Desulfoferrodoxin is a bacterial non-heme iron protein that reduces superoxide. The site considered here consisted mainly of loops, with a small contribution from strands, and presented a mixture of charged, polar and hydrophobic side chains.

The target sequence was: MTNKLEVYKCEVCGIVAETLDEGAGEMICCGQPMQLMAERTGDPAEEKHVPFVEPLADGIIVRLGQNAAHPMEPTHFIQWVEVIVPDGRTNRQFLTPGQEPHARFTGVDPDGLIVRAMCNVHGLWRS

The starting binder, a 124-residue nanobody for which no reliable binding mode was predicted, was: QVQLVESGGGLVQAGGSLKVSCAASGRAVSKISVAWFRQAPGKEREFVSGINHLGRTLYADSVKGRFTISRDNTKNTVSLQMDSLKPEDTAVYYCAAEEFGRDLGEPEDYYLYWGQGTQVTVSS

Folding the sequences together gives this model.
């Protein structure tokens, strides 16, 4: 059973998939159910994973995190940041090790946004 | 959100046994990864043993054969049975957990939730 914009990860091969519509079926990869990546909202360790949104004159900047920077190493980094606008548009920026753990989005009203970020170790996080 | 509370620490003579327990709340221990770390005075905190959601276990070489990690789904606890204790096992023992991580990792930064620790002292 799936819902729109759910994120699934295969525990065997590591493929990550996002569902675009709901359905009664089951997400299968490598012969087994994929792991649903629940949206996490509270980070007990200095809020490194919860996306922190700052308004800019022409959009927003999203930081991972507010008080301390998330690692950006090959084995432990933020893979992408995603902004979901109330009208349904989705903007996603992929990050790679060595970059700063932040992303700028132009032309985005900060009100009513859902912001998500994916850590390759600790999964999916939401503002 | 996972909260962890350690118990069962104390003073024991070398060669003796002690069991420390980690009571979890907020998530079932059958759905998370839980590990024990320890920190002796003047040393870095080190991995001791872990158990993942599937029940797979991992032990540091220094404790293999002497320590046994287990979980009790009814009490929602993870315990570390420590046998054949040595003075070098003296440390504060910490319980740590990762709520959605399915792997069983040794690095500290794999675990986001930590208890306050319980002192284990092994006298000669």
């Amino acid at each position: 059973m799936t819902n729109k914009l759910e994120v699934y990860k295969c525990e065997v091969c590591g493929i990550v998939a996002e569902t675009l519509d709901e359905g009664a079926g089951e997400m299968i990869c490598c012969g087994q159910p994929m792991q649903l990546m629940a949206e996490r909202t509270g980070d007990p360790a200095e809020e490194k994973h919860v996306p922190f949104v700052e308004p800019l004159a022409d959009g927003i900047i999203v930081r991972l995190g507010q008080n301390a920077a998330h690692p950006m190493e090959p084995t432990h980094f933020i893979q992408w940041v995603e902004v979901i606008v109330p009208d349904g548009r989705t903007n996603r920026q992929f990050l790679t090790p060595g970059q700063e753990p932040h992303a700028r989005f132009t032309g985005v009203d900060p009100d009513g946004l859902i912001v998500r970020a994916m850590c390759n170790v600790h999964g999916l996080w939401r503002s | 959100q996972v909260q962890l509370v350690e118990s069962g620490g104390g003073l024991v003579q070398a060669g003796g046994s002690l069991k420390v327990s980690c009571a979890a709340s907020g998530r079932a221990v059958s759905k998370i990864s839980v590990a024990w770390f320890r920190q002796a005075p003047g040393k870095e905190r080190e991995f001791v043993s872990g158990i993942n959601h599937l029940g797979r276990t991992l032990y540091a070489d220094s404790v293999k054969g002497r320590f046994t990690i287990s979980r009790d789904n009814t009490k929602n606890t993870v315990s570390l049975q420590m046998d054949s204790l040595k003075p070098e096992d003296t440390a504060v023992y910490y319980c740590a957990a990762e709520e959605f991580g399915r792997d069983l990792g040794e690095p500290e930064d794999y675990y986001l939730y930590w208890g306050q620790g319980t002192q284990v002292t092994v006298s000669s």

All structures and binding effects described here were computed, and none was measured. Residues are numbered sequentially along each chain, without an antibody numbering scheme, and belong to the binder unless assigned to the target. Each round introduced mutations into the template, the best design up to that point, and was judged against it.

In round 1, calculations indicated that His53Arg/Phe100Tyr/Arg102Gln favored complex formation, and the variant became the template. A defined binding mode emerged, in which Arg53 of CDR2 formed a salt bridge with target Glu11. In CDR3, Gln102 lay against the same glutamate and hydrogen-bonded to its backbone, while Tyr100 rested on target Ala38 and Arg40. Arginine is longer and more reliably charged than histidine, which plausibly suited its acidic partner, although no single mutation could be credited.

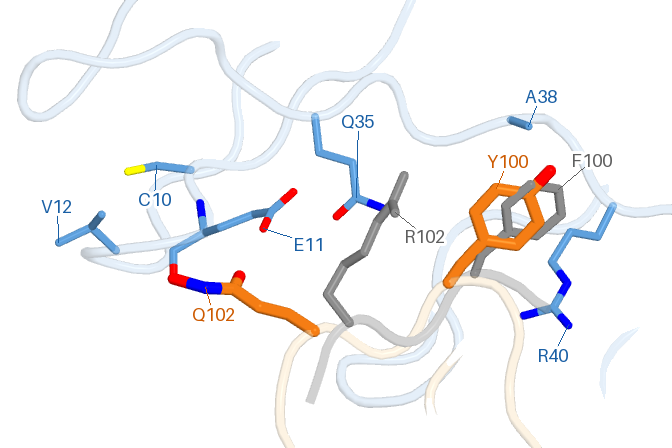
Phe100Tyr and Arg102Gln near target Glu11, Ala38 and Arg40, with old side chains in gray, new ones in orange and target residues in blue. Throughout, dashed lines are the polar contacts of just the one model drawn; only those that persist from model to model count as bonds in the text.

In round 2, Tyr110Met/Leu112Ile/Tyr113Phe was predicted to make the nanobody a far looser partner and was discarded. In the template, these CDR3 residues had covered target Val121 (Tyr110), His122 and Trp125 (Leu112), and Pro44 (Tyr113). The variant could not be placed reliably despite remaining hydrophobic, suggesting that side-chain shape mattered on this surface.

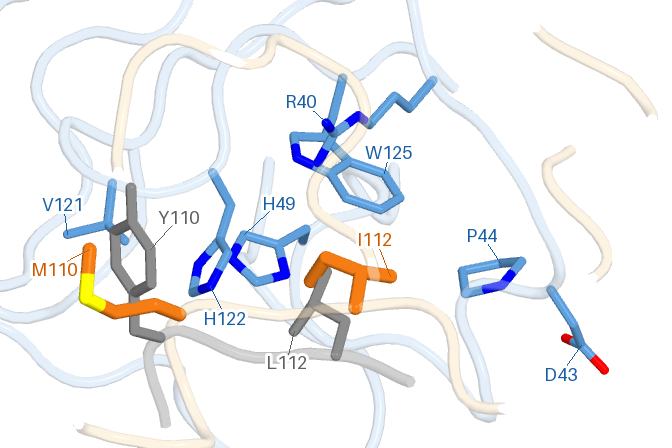
Leu112Ile and Tyr110Met beside target Pro44, Val121, His122 and Trp125.

Round 3 evaluated Tyr110Phe alone, which neither helped nor hurt modelled binding appreciably and was not retained. Phenylalanine preserved both the contact with target Val121 and the hydrogen bond from its own backbone to target His122, while Tyr113 gained a hydrogen bond to target Arg40. The hydroxyl at position 110 therefore appeared dispensable.

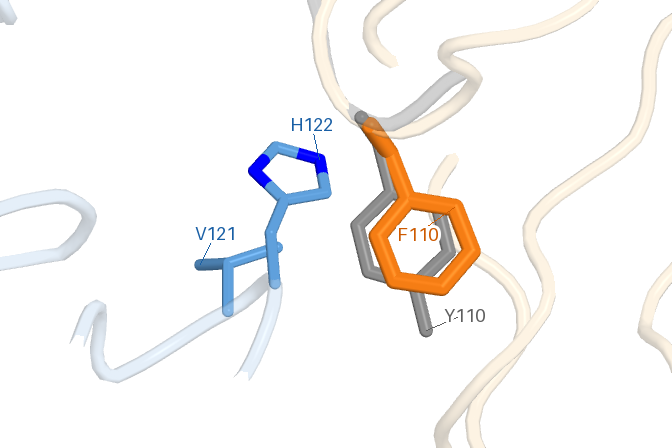
Tyr110Phe beside target Val121 and His122.

In round 4, the predicted effect of Gly101Leu/Asp103Glu/Tyr110Phe was an improvement, and all three were carried forward. Phe110 now also reached target His76, but position 101 still only grazed target Val121, and position 103 still lacked a stable partner. Tyr100 added contacts with target Gln35 and His122 and exchanged its packing against target Ala38 for a hydrogen bond to that residue's backbone, while the Asp109 backbone lost a hydrogen bond to target His122. Since Tyr110Phe alone had been neutral, the gain probably required at least one of the other mutations, perhaps through an effect on loop conformation.

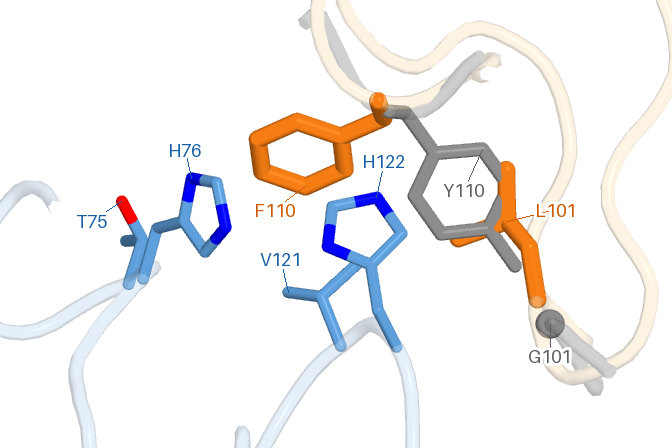
Tyr110Phe and Gly101Leu with target Thr75, His76, Val121 and His122.

In round 5, Phe110Glu/Leu112Gly/Tyr113His gave a large decrease in computed binding and was rejected. No dependable complex remained. Glutamate brought a charge where a ring had met target His76 and Val121, and glycine removed the side chain that had spanned target Pro44, His49, His122 and Trp125. Either could have been costly, as could shortening Tyr113, the partner of target Arg40 and Pro44.

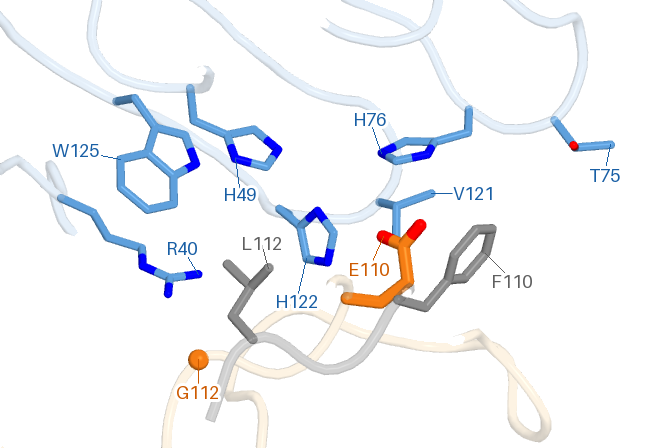
Phe110Glu and Leu112Gly with target His49, His76, Val121, His122 and Trp125.

Calculations for round 6 indicated that Glu98Leu/Glu99Asp/Phe110Met strongly disfavored complex formation, so the template stood. Glu98 of CDR3 had formed a salt bridge with target Arg40 and leaned on target His122, whereas Glu99 had made only marginal contact. Leucine cannot form that ion pair, which, together with removal of the ring at position 110, may explain why the binding mode became uncertain.

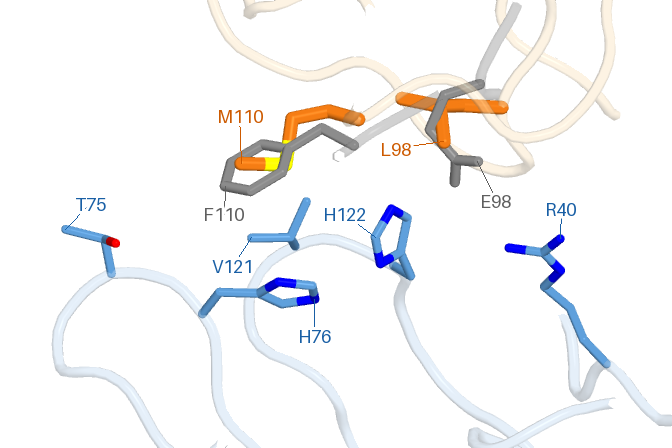
Phe110Met and Glu98Leu near target Arg40, His76, Val121 and His122.

With Leu101Gly/Phe110Val/Leu112Val, in round 7, the nanobody was expected to bind much more loosely, and the variant was set aside. It had no well-defined position on the target. The short, branched valines probably could not cover the surface around target Val121, His122 and Trp125 as Phe110 and Leu112 had. Glycine at position 101 had been compatible with a defined complex in round 1.

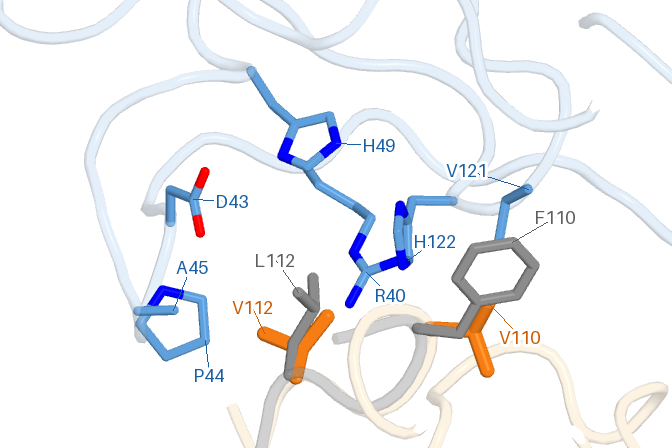
Leu112Val and Phe110Val, superimposed on the template's pose, near target Pro44, Val121 and His122.

Round 8 tested Arg53Tyr/Glu98Asp/Phe110Gly, which severely hurt predicted binding and was dropped. Tyrosine removed the charge paired with target Glu11, aspartate shortened the reach toward target Arg40, and glycine eliminated the ring against target His76 and Val121. With three contacts altered together, the loss of a credible complex could not be assigned to any one.

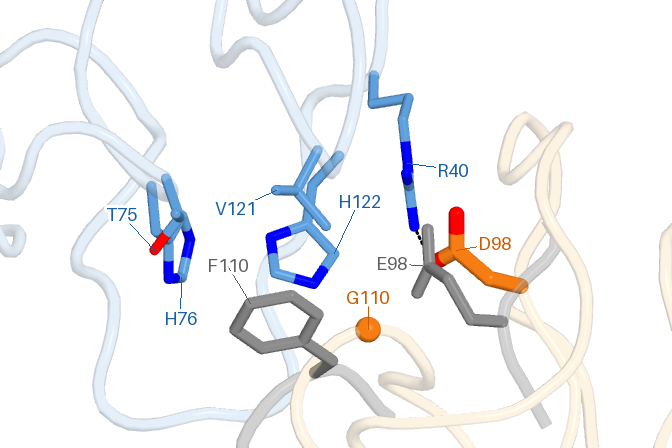
Phe110Gly and Glu98Asp beside target Arg40, His76, Val121 and His122.

In round 9, the modelled effect of Glu99Gln/Tyr100Phe/Leu101Gly was a large reduction in binding, leaving the template unchanged. Glu99 and Leu101 had scarcely contacted the target, whereas Tyr100 had engaged target Gln35, Met37, Arg40 and His122 and hydrogen-bonded to the backbone of target Ala38. Loss of its hydroxyl was one plausible reason that no clear binding mode survived, and added flexibility from glycine was another.

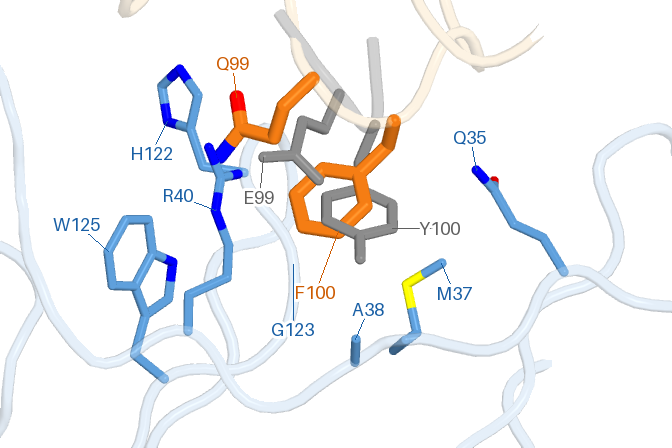
Tyr100Phe and Glu99Gln, overlaid on the template's pose, with target Gln35, Met37, Ala38 and Arg40.

For Glu98Lys/Leu112Phe/Tyr113Phe, in round 10, computed binding fell sharply, and the mutations were not kept. The variant had no settled orientation. Lysine reversed the charge facing target Arg40 and would be expected to repel it. In addition, Phe113 lacked a hydroxyl to offer that arginine, and Phe112 may have been too bulky for the surface between target Pro44 and Trp125.

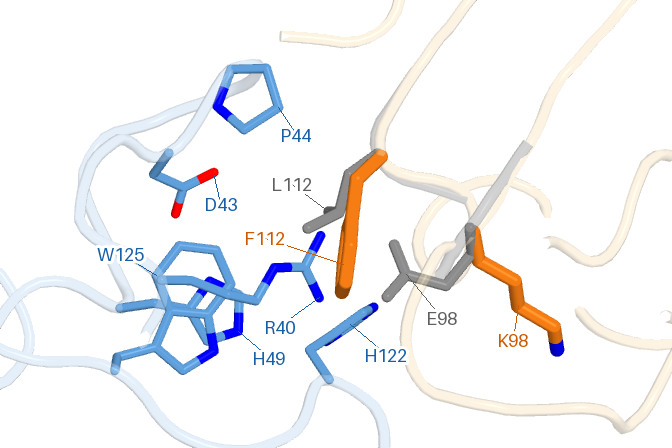
Leu112Phe and Glu98Lys, placed on the template's pose, near target Arg40, Pro44, His122 and Trp125.

In round 11, calculations indicated that Leu101Gly/Asp109Thr/Tyr113Trp greatly disfavored association, and the template was retained. Of the original residues, only Tyr113 had made substantial contacts, with target Arg40 and Pro44, and the larger indole may not have fitted there. Asp109 had merely brushed target His76 and His122, so the contacts only partly explained why the variant could not be positioned.

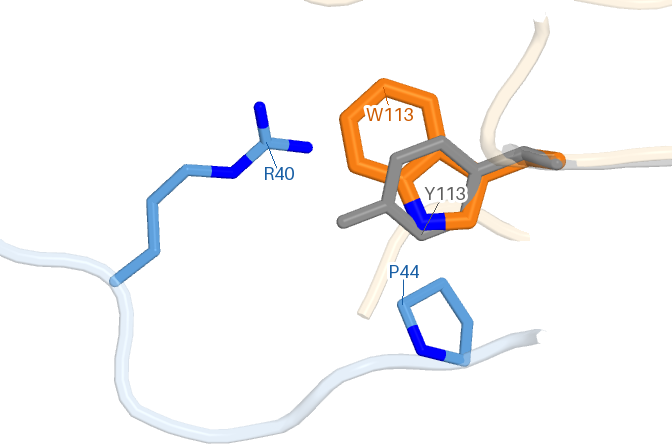
Tyr113Trp, superimposed on the template's pose, beside target Arg40 and Pro44.

In round 12, Glu98Asn/Gln102Asn/Leu112Asp was predicted to yield a much weaker partner and was discarded. Asn98 lacked the charge for target Arg40, Asn102 shortened a side chain lying against target Glu11, and Asp112 brought a carboxylate to the largely nonpolar patch at target Pro44 and Trp125. Each could have contributed to the absence of a reliable complex.

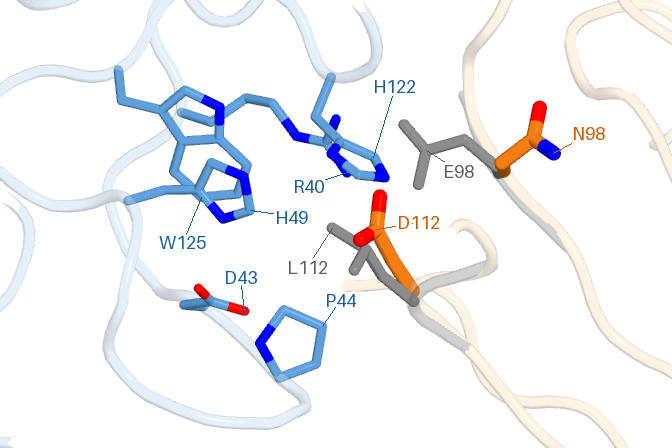
Leu112Asp and Glu98Asn, overlaid on the template's pose, with target Arg40, Asp43, Pro44 and Trp125.

Round 13 evaluated Glu98Phe/Tyr100Phe/Leu112Tyr, which greatly impaired modelled binding and was rejected. The binding mode was again unresolved. Additional aromatic surface apparently did not compensate for removing the salt bridge to target Arg40 and the Tyr100 hydroxyl, and the new rings may have crowded target His122, which all three positions had contacted.

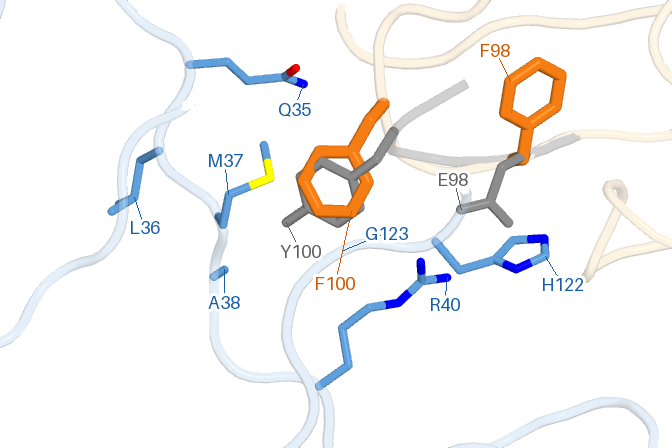
Tyr100Phe and Glu98Phe, placed on the template's pose, near target Met37, Ala38, Arg40 and His122.

In round 14, the predicted effect of Arg53Tyr/Tyr100Asn/Leu112Phe was a steep reduction in binding, and the template stood. The variant, which found no consistent placement, gave up both the charge facing target Glu11 and the ring over target Met37 and Arg40. It also repeated the enlargement of position 112, whose individual cost remained unknown.

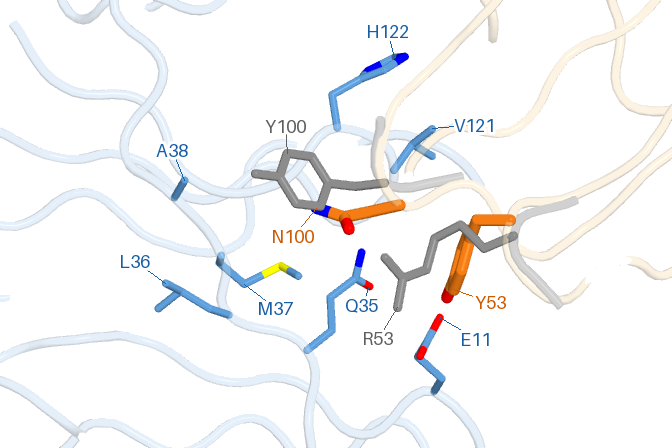
Tyr100Asn and Arg53Tyr, superimposed on the template's pose, with target Glu11, Gln35, Met37 and Ala38.

In round 15, Pro107Glu gave a large increase in computed binding and entered the template. This CDR3 proline had made no persistent contact, and glutamate only grazed target Thr75, so direct contacts did not explain the gain. Elsewhere, Leu54 settled against target Glu11, Leu101 formed a backbone-to-backbone hydrogen bond with target Val121, and Gln102 hydrogen-bonded to the backbone of target Lys9. Tyr100 lost its contact with target Gln35 and its hydrogen bond to target Ala38, and Tyr113 lost its hydrogen bond to target Arg40. Relieving the backbone constraint of proline may have allowed the loop to seat differently.

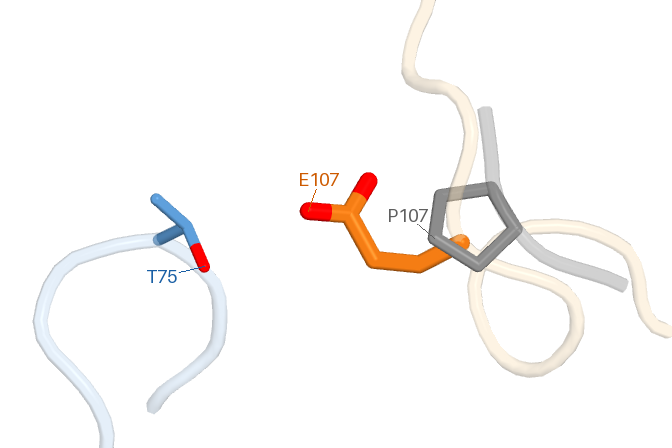
Pro107Glu beside target Thr75.

Calculations for round 16 indicated that Leu54Trp/Tyr100Trp/Phe110Ile strongly disfavored complex formation, and it was not adopted. A defined complex persisted, with Trp54 still against target Glu11. However, Trp100 exchanged target His122 for Gln35, and Ile110 kept target Val121 and His122 but lost Thr75 and His76. Hydrogen bonds from Glu99, Leu101 and Gln102 to target Gln35, Val121 and Lys9, respectively, disappeared, although Tyr113 regained its bond to target Arg40. The altered shapes probably shifted CDR3 out of a close fit.

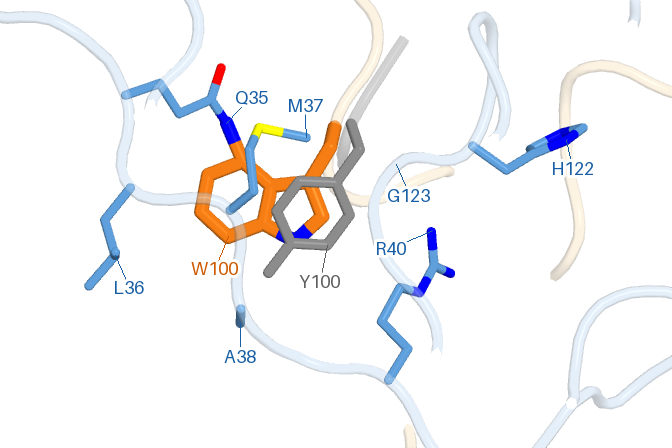
Tyr100Trp with target Gln35, Met37, Arg40 and His122.

In round 17, Tyr100Phe/Leu101Val/Tyr113Glu was expected to loosen binding greatly and was set aside. No trustworthy complex was obtained. Glutamate replaced the ring on target Pro44 with a charge, position 100 lost its hydroxyl, and the beta-branched valine may have disturbed the backbone geometry that let Leu101 bond to target Val121.

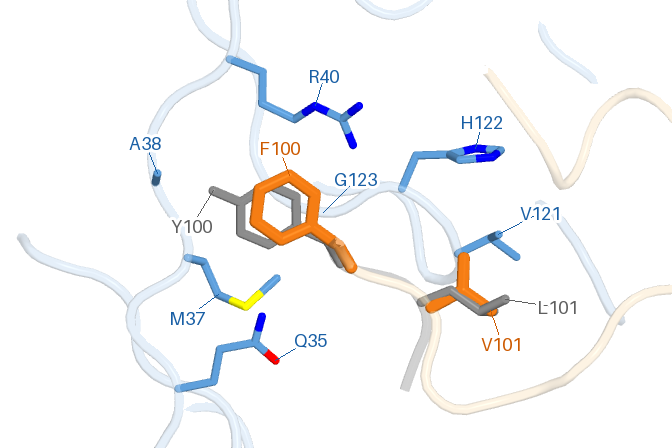
Tyr100Phe and Leu101Val near target Met37, Arg40, Val121 and His122.

Round 18 tested Gln102Lys/Glu107Leu/Leu112Tyr, which severely hurt predicted binding and was discarded. Gln102 had hydrogen-bonded to target Gln35 and the backbone of target Lys9, and lysine would have put a like charge near the latter. Tyr112 may also have crowded target Pro44, His122 and Trp125. Either could account for the undefined binding mode, while the effect of Leu107 could not be separated.

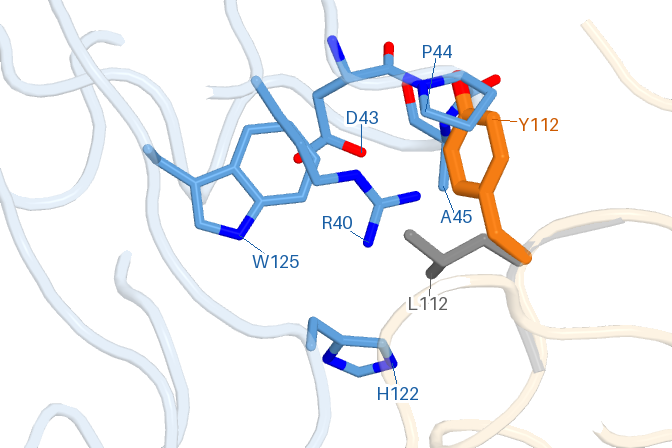
Leu112Tyr, overlaid on the template's pose, beside target Pro44, His122 and Trp125.

The best design overall arose in round 15 and carried His53Arg/Phe100Tyr/Gly101Leu/Arg102Gln/Asp103Glu/Pro107Glu/Tyr110Phe. It was predicted to bind far better than the starting nanobody, through a confidently modelled interface.

Its sequence was: QVQLVESGGGLVQAGGSLKVSCAASGRAVSKISVAWFRQAPGKEREFVSGINRLGRTLYADSVKGRFTISRDNTKNTVSLQMDSLKPEDTAVYYCAAEEYLQELGEEEDFYLYWGQGTQVTVSS

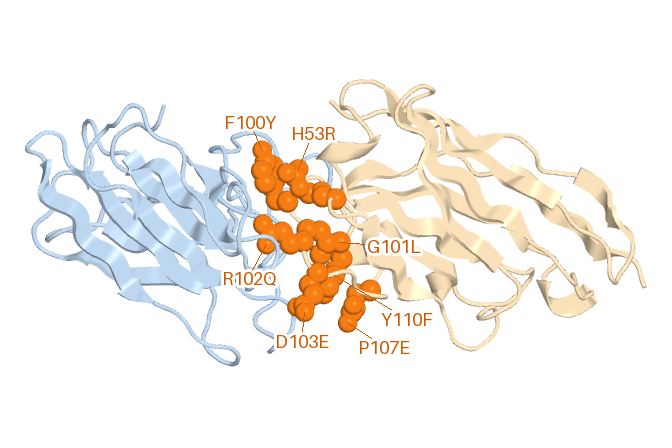
The whole final complex, with the target in pale blue, the binder in pale orange and side chains that differ from the start as orange spheres.

Taken together, the predictions favored an interface carried by CDR3 and supported by CDR2. Its polar side called for complementary charges, Arg53 against target Glu11 and Glu98 against target Arg40, and for a neutral amide, Gln102, between target Lys9 and Gln35. Packing was best served by Leu54 beside target Glu11, Tyr100 over target Met37 and Arg40, phenylalanine or tyrosine at position 110 against target Val121, Leu112 against target Pro44, His122 and Trp125, and Tyr113 on target Pro44. The backbones of residues 99, 101, 109 and 110 supplied hydrogen bonds to target Gln35, Val121 and His122, and Asp109 also bonded to target His76. Glutamate was strongly preferred to proline at position 107, the only gain traced to a single mutation, despite making little contact.

The predictions disfavored designs that removed either salt bridge, replaced Tyr100 or Tyr113, lost the ring at position 110, or changed the size, branching or charge of Leu112. Because those mutations were always tested in combination, they mark changes to avoid without establishing the cost of each alone.